Shaping a nanobody against a Timema galactose-binding domain

The surface our binder covers is a set of beta strands and their neighbouring loops, drawn mostly from the two ends of the target chain. It offers exposed backbone, hydrophobic side chains and a scattering of polar and charged groups. The target is a beta-galactosidase galactose-binding domain-containing protein from Timema, and our sequence may be just one domain of it.

Here is the target: MYRVTVDVSSPHDTFLDMSSWGKGNVFVNGFNVGRYFPAAGPAKTLYIPAPLLNAGTNEILVFELFTPASQLVFRETPILG

And here is the starting nanobody: QVQLVESGGGLVQAGGSLRLSCAVSGRTFSNYENGWFRQAPGKEREFVAGISRSGRITYVADSAKGRFTISRDNAKNSVYLQMDSLKPEDTALYYCAAVDGPEYVLPIGESLFDYWGQGTQVTVSS

Structure prediction before any mutation:
């Protein structure tokens, strides 16, 4: 399990890019935002709606089953097709 | 090319404060995620604080949480580390770092930052 605490001044809809991670689940402030398995499917990111983020302190937990990545990547402006 | 120049280090008594500055030269300062690292003699370099290119997402390591604050001023192409309530164990060479890529980068286990300054020495005496 990997725990990261980040401060967010102005919450927006965000995507976690898990493409460098193996397989597992991500929780944001206790809410399960989904399972990632980038090697198995086309989806490589997890959507975090703005209401799940606090203005201020946020806790992100990554439960990695295989090989963890060396970085956690947020994308501020998702493209919604 | 990107160049990073740290300043503001020095000798300070325990309980004191310092503000480190990192001037970032280059064409697109706003495209970089920035971080501060430190390395004490005989120890591994550790990630101290990080800030997204917009400044909206920040991280401070547990050893410095509540005492250090990272910020940026995109108009001045600068990143800052405000260090309050300094302790002797904060003594280290402090490096500013940058990466041209994702909005926010958290190194887990290894540094992924591409560009590094020369470092500025912070010494905290008891």
């Amino acid at each position: 399990m990997y725990r990261v605490t980040v401060d967010v001044s102005s919450p927006h809809d965000t995507f976690l890019d898990m493409s460098s991670w193996g397989k597992g689940n991500v929780f944001v402030n206790g809410f399960n935002v989904g399972r990632y398995f980038p090697a198995a499917g086309p989806a490589k990111t997890l959507y975090i709606p703005a209401p799940l983020l606090n203005a201020g302190t946020n806790e992100i937990l990554v439960f990695e089953l295989f090989t963890p990545a060396s970085q956690l990547v947020f994308r501020e402006t998702p493209i919604l097709g | 090319q990107v160049q990073l120049v740290e300043s503001g280090g020095g000798l300070v008594q325990a309980g004191g404060s310092l503000r480190l500055s990192c001037a970032v030269s280059g064409r697109t300062f706003s495209n970089y995620e920035n971080g501060w690292f430190r390395q004490a003699p005989g120890k591994e370099r550790e990630f101290v604080a990080g800030i997204s290119r917009s400044g909206r997402i920040t991280y401070v390591a547990d050893s410095a949480k509540g005492r250090f604050t990272i910020s940026r001023d995109n108009a001045k192409n600068s990143v800052y580390l405000q260090m309050d309530s300094l302790k002797p164990e904060d003594t280290a060479l402090y490096y500013c770092a940058a990466v041209d890529g994702p909005e926010y980068v958290l190194p887990i286990g290894e540094s992924l930052f591409d560009y590094w300054g020369q470092g500025t020495q912070v010494t905290v005496s008891s």

Numbering runs sequentially along each chain, without an antibody scheme. Nothing here is measured in a lab: the structures are predicted, and each effect is judged from how a computer model rates the interface.

At the start, the binder's CDR2 pairs its backbone with target D7 and S9, while CDR3 does the same with target S70, L72 and F74. Each trial makes replacements in the baseline, the best design so far.

Trial 1 is I57M/Y104W/I108L, and it is expected to help. In CDR2, the methionine at 57 keeps target F74 and trades V6 for H12. In CDR3, tryptophan at 104 still rests against target F74, adds a backbone hydrogen bond to it and reaches V6. Leucine at 108 retains the isoleucine's contacts with target Y2, W21, S70 and Q71 and adds L72. A closer hydrophobic fit is plausible, though we cannot credit any single replacement. All three enter the baseline.

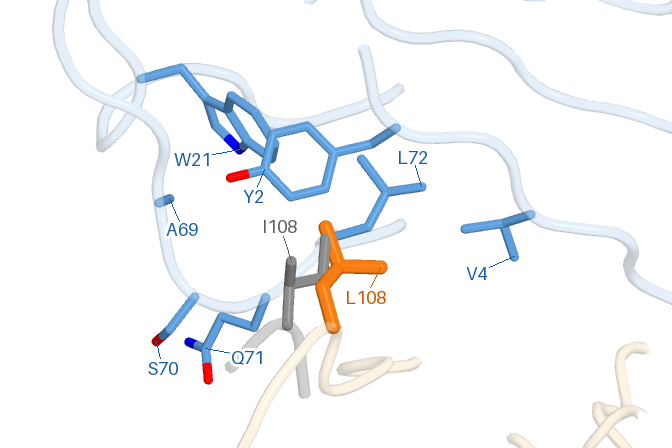
I108L is shown near target Y2, W21, S70, Q71 and L72, with the old side chain gray, the new one orange and target residues blue. The close-ups each come from a single predicted structure, whose polar contacts are dashed; the text follows the consensus of the predictions, so the two can differ.

Trial 2, S54N/W104M, is also expected to help. Serine 54 in CDR2 had no lasting contact, and asparagine only grazes target E76. Methionine at 104 gives up target V6 but keeps both the side-chain contact and the backbone bond with F74. Next door, binder E103 gains hydrogen bonds to target H12 and T14 and settles against F74, so perhaps the slimmer, flexible methionine lets the loop seat differently. We carry both forward.

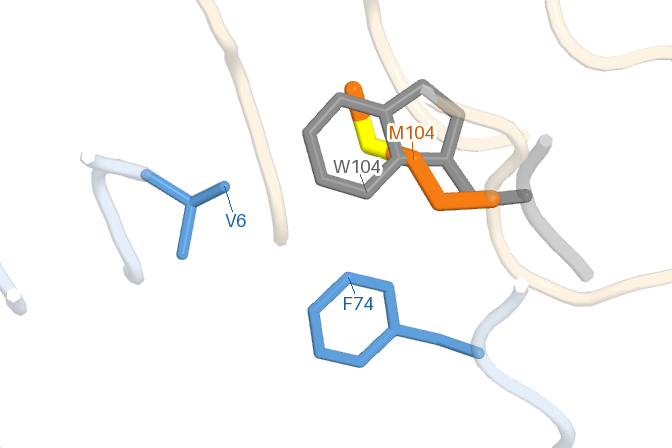
W104M is shown with target V6 and F74.

With R53S/P107L, trial 3 is expected to hurt. Binder R53 in CDR2 forms a salt bridge with target E76, which a short, neutral serine cannot replace. Leucine at 107 in CDR3 leans on target Q71, where proline only skimmed S70 and Q71. Binder E103 also loses its bonds to target H12 and T14. The lost charge pair is a likely cost, though removing proline may loosen the loop too. The baseline stays.

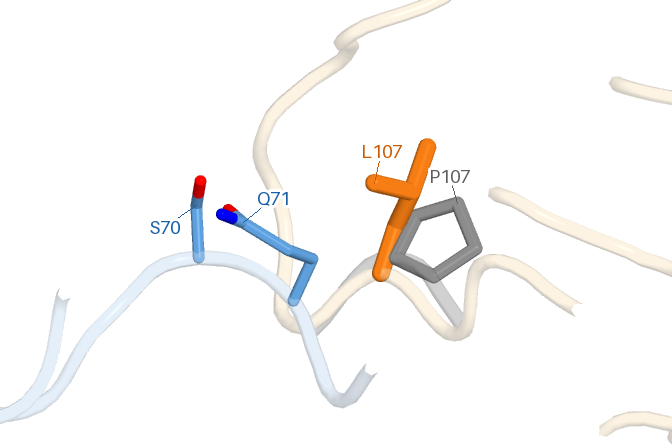
P107L is shown with target S70 and Q71.

In trial 4, Y59R/P102V is expected to make little difference. Arginine at 59 in CDR2 hydrogen-bonds to the backbone of target T5, which tyrosine only brushed. Valine at 102 in CDR3 keeps proline's contact with target V73 but loses R75, whose partner becomes the backbone of binder G101. These small gains and losses may cancel, and neither replacement is kept.

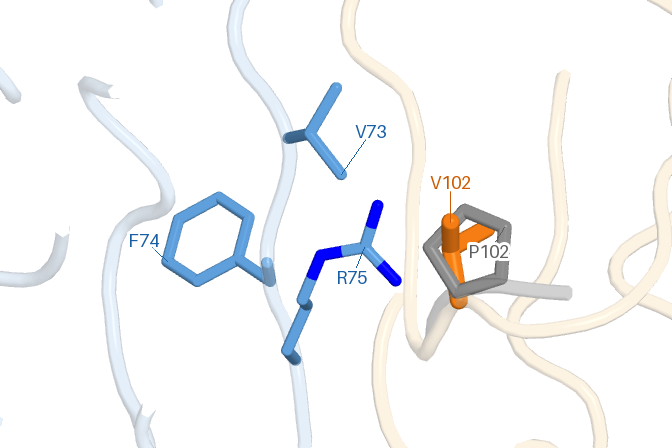
P102V is shown with target V73, F74 and R75.

Trial 5 brings P102F/M104R/L112S, all in CDR3, and is expected to hurt badly. The model cannot place this binder reliably, so we have only the old contacts to go on: P102 against target V73 and R75, M104 against F74, and L112 against Q71. Extra bulk at 102, a charge beside a hydrophobic patch at 104, or the loss of leucine at 112 could each be responsible.

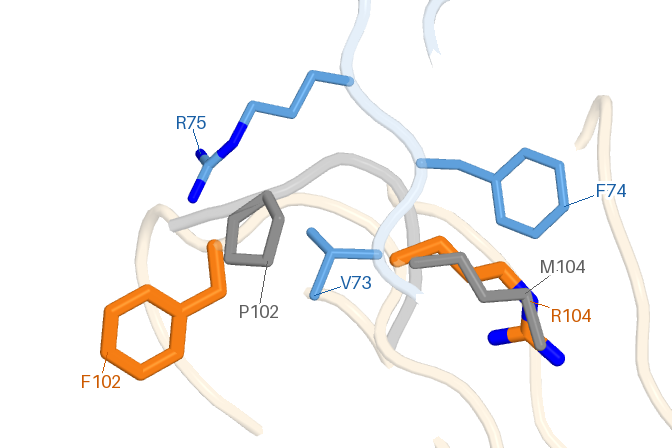
M104R and P102F are shown with target V73, F74 and R75.

For trial 6, R56L/V105T, the replacements are expected to hurt. Leucine at 56 in CDR2 preserves the backbone pairing with target S9 and the contact with H12, but removes a positive charge. Threonine at 105 in CDR3 still meets target Q71 and loses V73. It is about the size of valine, so its hydroxyl may simply be a poorer neighbour for that hydrophobic side chain. We keep the baseline.

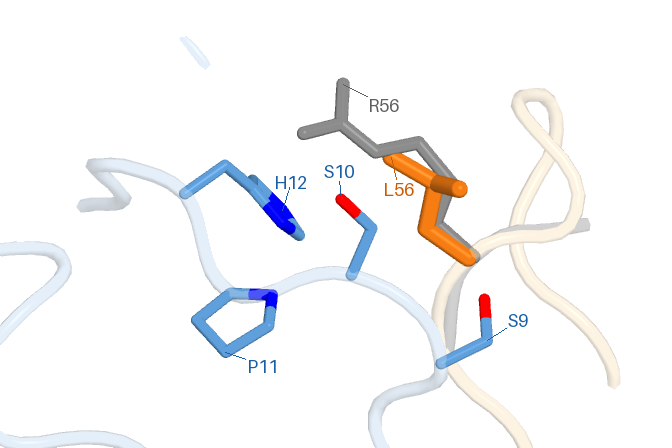
R56L is shown with target S9, S10, P11 and H12.

Next is trial 7, E33G/T58Y, which is expected to help. Position 33 in CDR1 has no stable target contact before or after, so any effect there is presumably indirect. Tyrosine at 58 keeps threonine's backbone pairing with target D7 and also lays its side chain against that residue, perhaps sheltering the paired strands. Binder R56 picks up target S10 and binder L106 picks up V6, while binder L108 lets go of Y2. This pair joins the baseline.

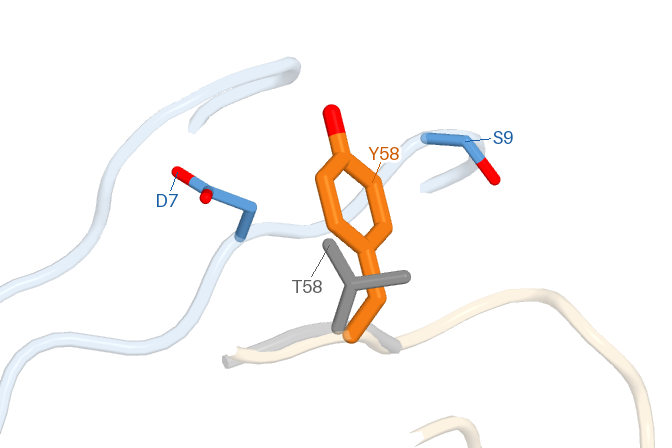
T58Y is shown with target D7 and S9.

Trial 8, R53D/Y58W/G109T, is expected to hurt a great deal. Aspartate at 53 turns the salt bridge with target E76 into a meeting of negative charges. Tryptophan at 58 actually adds a hydrogen bond to target D7 and spreads over V8 and S9. Threonine at 109 in CDR3 keeps glycine's backbone pairing with target S70, although binder E110 loses its bond there. Repulsion is the natural suspect, consistent with the earlier setback when R53 was removed.

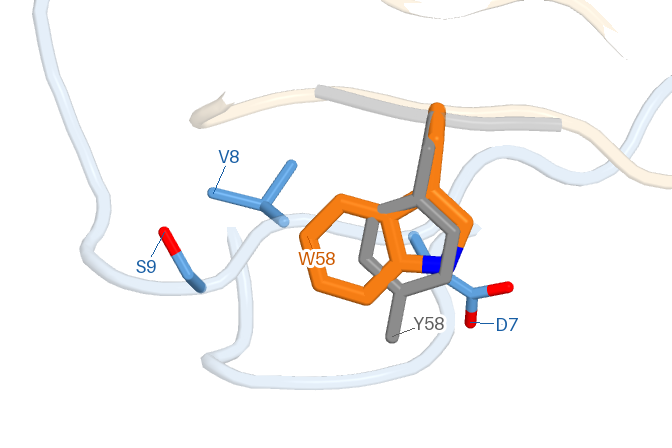
Y58W is shown with target D7, V8 and S9.

Y58H/P102D/L108Y makes up trial 9, and it is expected to hurt severely. Histidine at 58 keeps the contacts with target D7. Aspartate at 102 leaves target V73 for R75, giving up a hydrophobic contact. Tyrosine at 108 retains the leucine's partners and adds target L72. Meanwhile binder R56, M57 and L106 lose target S10, H12 and V6 respectively, which suggests that the wider fit has shifted.

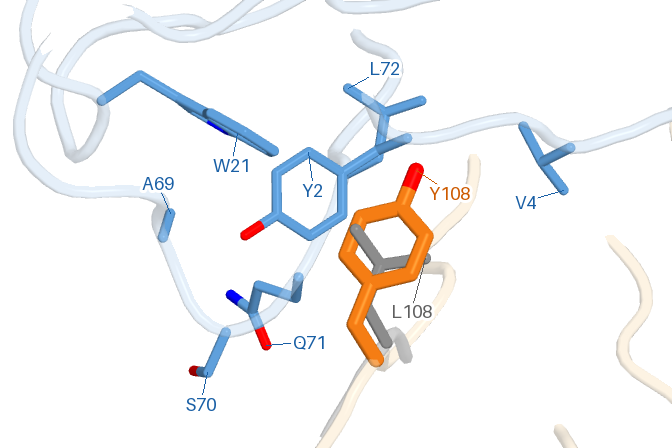
L108Y is shown with target Y2, W21, S70, Q71 and L72.

In trial 10 we have P102T/S111L, expected to hurt considerably. Threonine at 102 still touches target V73, as proline did. Serine 111, further along CDR3, hydrogen-bonds to target Q71, whereas leucine has no hydroxyl and finds no lasting partner. Binder E110 also loses its bond to target S70. Since the similarly shaped valine was tolerated at 102 in trial 4, suspicion falls on 111, though threonine's polarity could matter too.

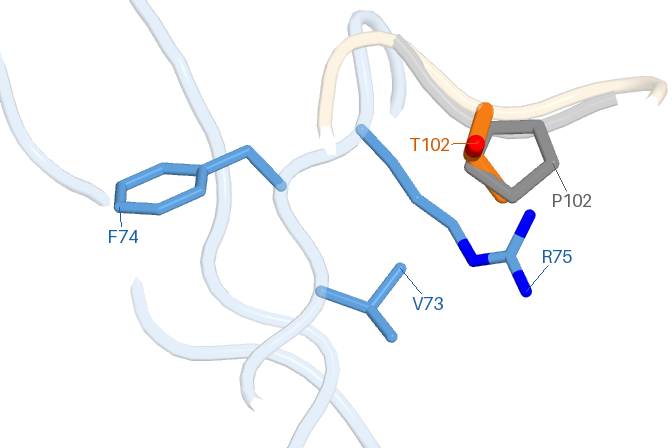
P102T is shown with target V73, F74 and R75.

Trial 11 tests G101N/E103D, and the pair is expected to hurt sharply. Asparagine at 101 only grazes target R75, as glycine did. Aspartate at 103 keeps the backbone pairing with target F74 and remains near the like charge of E76, but loses the hydrogen bonds to H12 and T14 and the side-chain contact with F74. Being a carbon shorter than glutamate, it probably cannot reach. Losing glycine's flexibility may add to the cost.

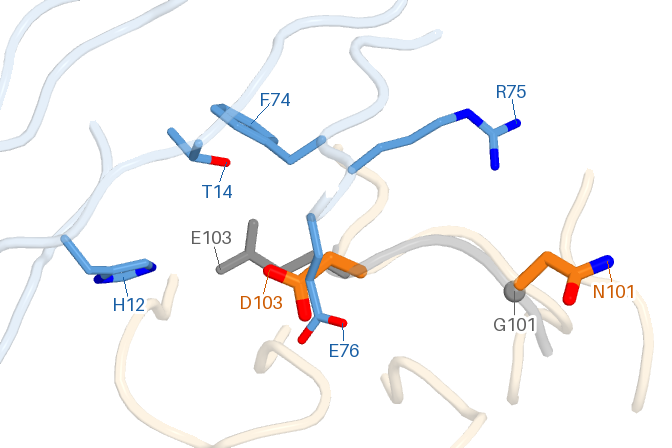
E103D and G101N are shown with target H12, T14, F74, R75 and E76.

M104Y/L108F, in trial 12, is expected to hurt substantially. Tyrosine at 104 keeps target F74 and adds V6, and phenylalanine at 108 adds target Y2, V4 and L72 to the leucine's contacts. Between them, however, binder L106 moves off target V6 and F74 and onto V4. The rings may be displacing their neighbour, so touching more of the target need not mean fitting it better.

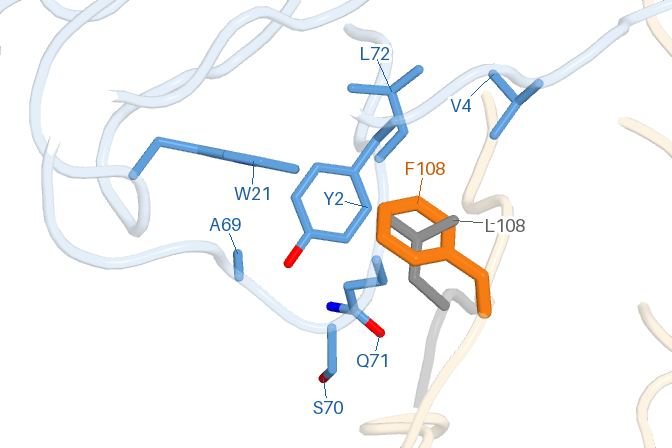
L108F is shown with target Y2, V4, W21, S70, Q71 and L72.

Trial 13 is R56K/L106V, expected to neither help nor hurt appreciably. Lysine at 56 keeps the positive charge, the bonds to target S9 and the contact with S10, but loses H12. Valine at 106 holds the backbone pairing with target L72 while exchanging V6 and F74 for V4. These conservative replacements seem tolerated together, which also tells us that moving 106 toward target V4 is not necessarily costly. The baseline is unchanged.

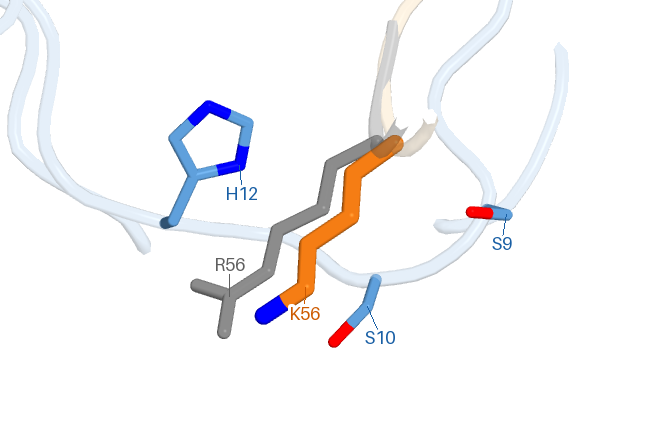
R56K is shown with target S9, S10 and H12.

In trial 14, M104Q/L106F is expected to hurt heavily. No dependable binding arrangement emerges, so the new contacts are unknown. In the baseline, both binder residues lie against target F74, and L106 also covers V6. A polar amide at 104 may suit that patch poorly, and a ring at 106 may crowd it.

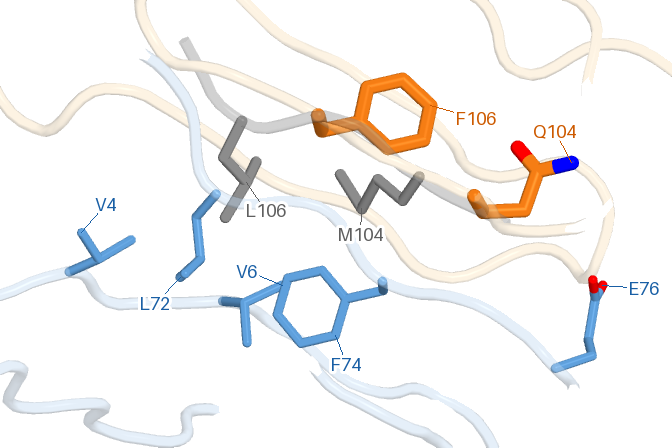
L106F and M104Q are shown with target V4, V6, L72, F74 and E76, with the variant laid onto the earlier design's pose.

Trial 15 combines G101L/E103D/L108T and is expected to hurt greatly. Leucine at 101 loses even glycine's light touch on target R75, and aspartate at 103 again misses target H12 and T14. Threonine at 108 makes hydrogen bonds to the backbone of target A69, S70 and Q71, but no longer lies against W21. Those new polar contacts do not rescue the combination.

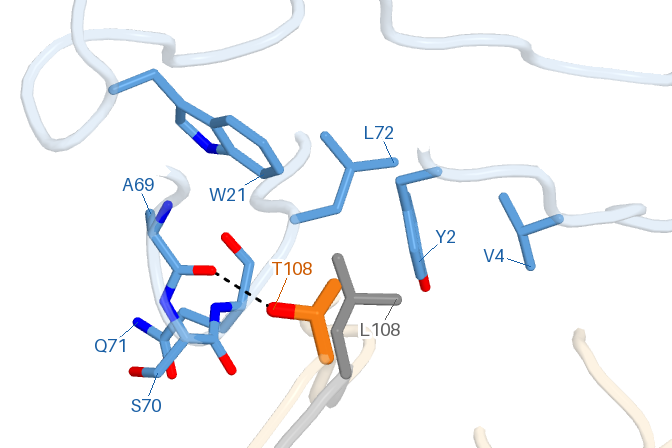
L108T is shown with target W21, A69, S70 and Q71.

With P107R/G109R, trial 16 is expected to hurt markedly. The predicted placement is too uncertain to read contacts from. Binder P107 had only skimmed target S70 and Q71, and binder G109 paired its backbone with S70. Proline and glycine often set the shape of a turn, and long, charged arginines may disrupt that shape.

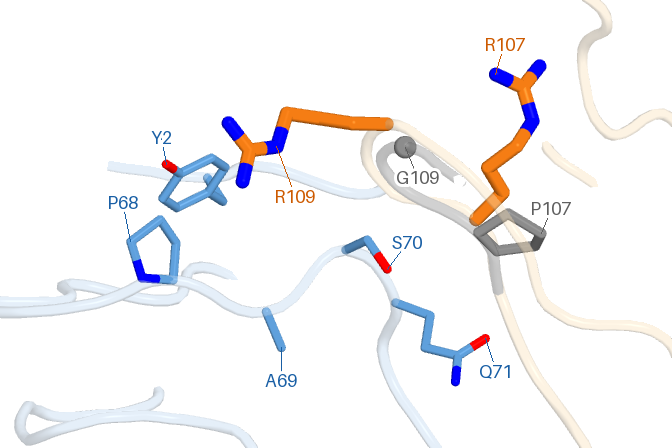
P107R and G109R are shown with target Y2, P68, A69, S70 and Q71.

Trial 17, Y59N/V105I, is expected to hurt a lot. Where tyrosine at 59 brushed target T5, asparagine pairs its backbone with D7, and the pairing with target S9 passes from binder R56 to M57. CDR2 appears to have slipped by one residue along the target strand. Isoleucine at 105 keeps target Q71 but loses V73, as threonine did. Either disturbance could matter.

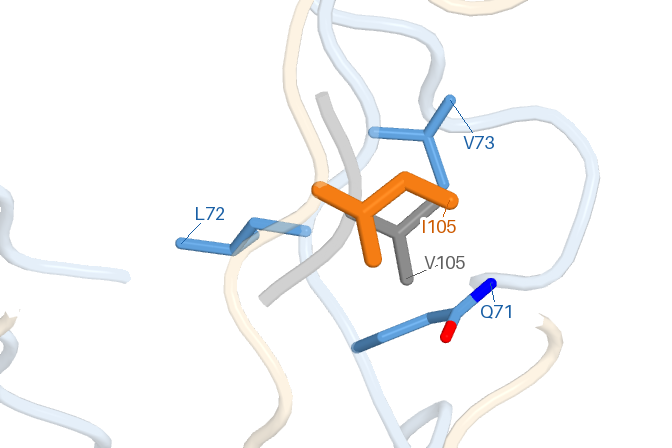
V105I is shown with target Q71, L72 and V73.

The best design overall is therefore the baseline from trial 7, carrying E33G/S54N/I57M/T58Y/Y104M/I108L. It is predicted to be far better than the start, with a confidently modelled interface.

Its sequence is: QVQLVESGGGLVQAGGSLRLSCAVSGRTFSNYGNGWFRQAPGKEREFVAGISRNGRMYYVADSAKGRFTISRDNAKNSVYLQMDSLKPEDTALYYCAAVDGPEMVLPLGESLFDYWGQGTQVTVSS

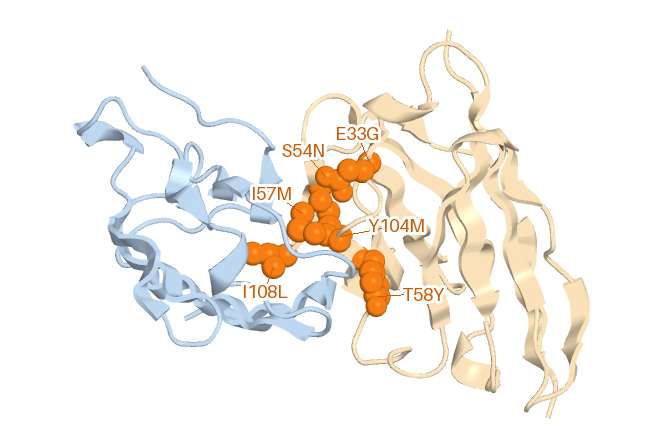
The whole final complex is shown with the target pale blue, the binder pale orange and the side chains that differ from the start as orange spheres.

So what does this target want? Because replacements always came in groups, preferences at single positions are inferences. The predictions favor backbone pairing along two stretches: binder 56 and 58 with target S9 and D7, and binder 103 to 109 with target F74, L72 and S70. Around that pairing, they favor hydrophobic side chains of moderate size: methionines at 57 and 104 against target F74, leucine or valine at 106, and leucine at 108 against target W21. Proline or valine at 102 and valine at 105 suit target V73, and tyrosine at 58 suits target D7.

Among polar groups, the predictions favor arginine at 53 opposite target E76, arginine or lysine at 56, a glutamate at 103 long enough to reach target H12 and T14, and serine at 111 for target Q71. They argue against an acid at 53, a shorter side chain at 103, polar or charged residues at 104, and aromatic rings at 106 or 108. They also favor leaving binder G101, P107 and G109 in place, where these residues probably shape the loop that presents the other side chains.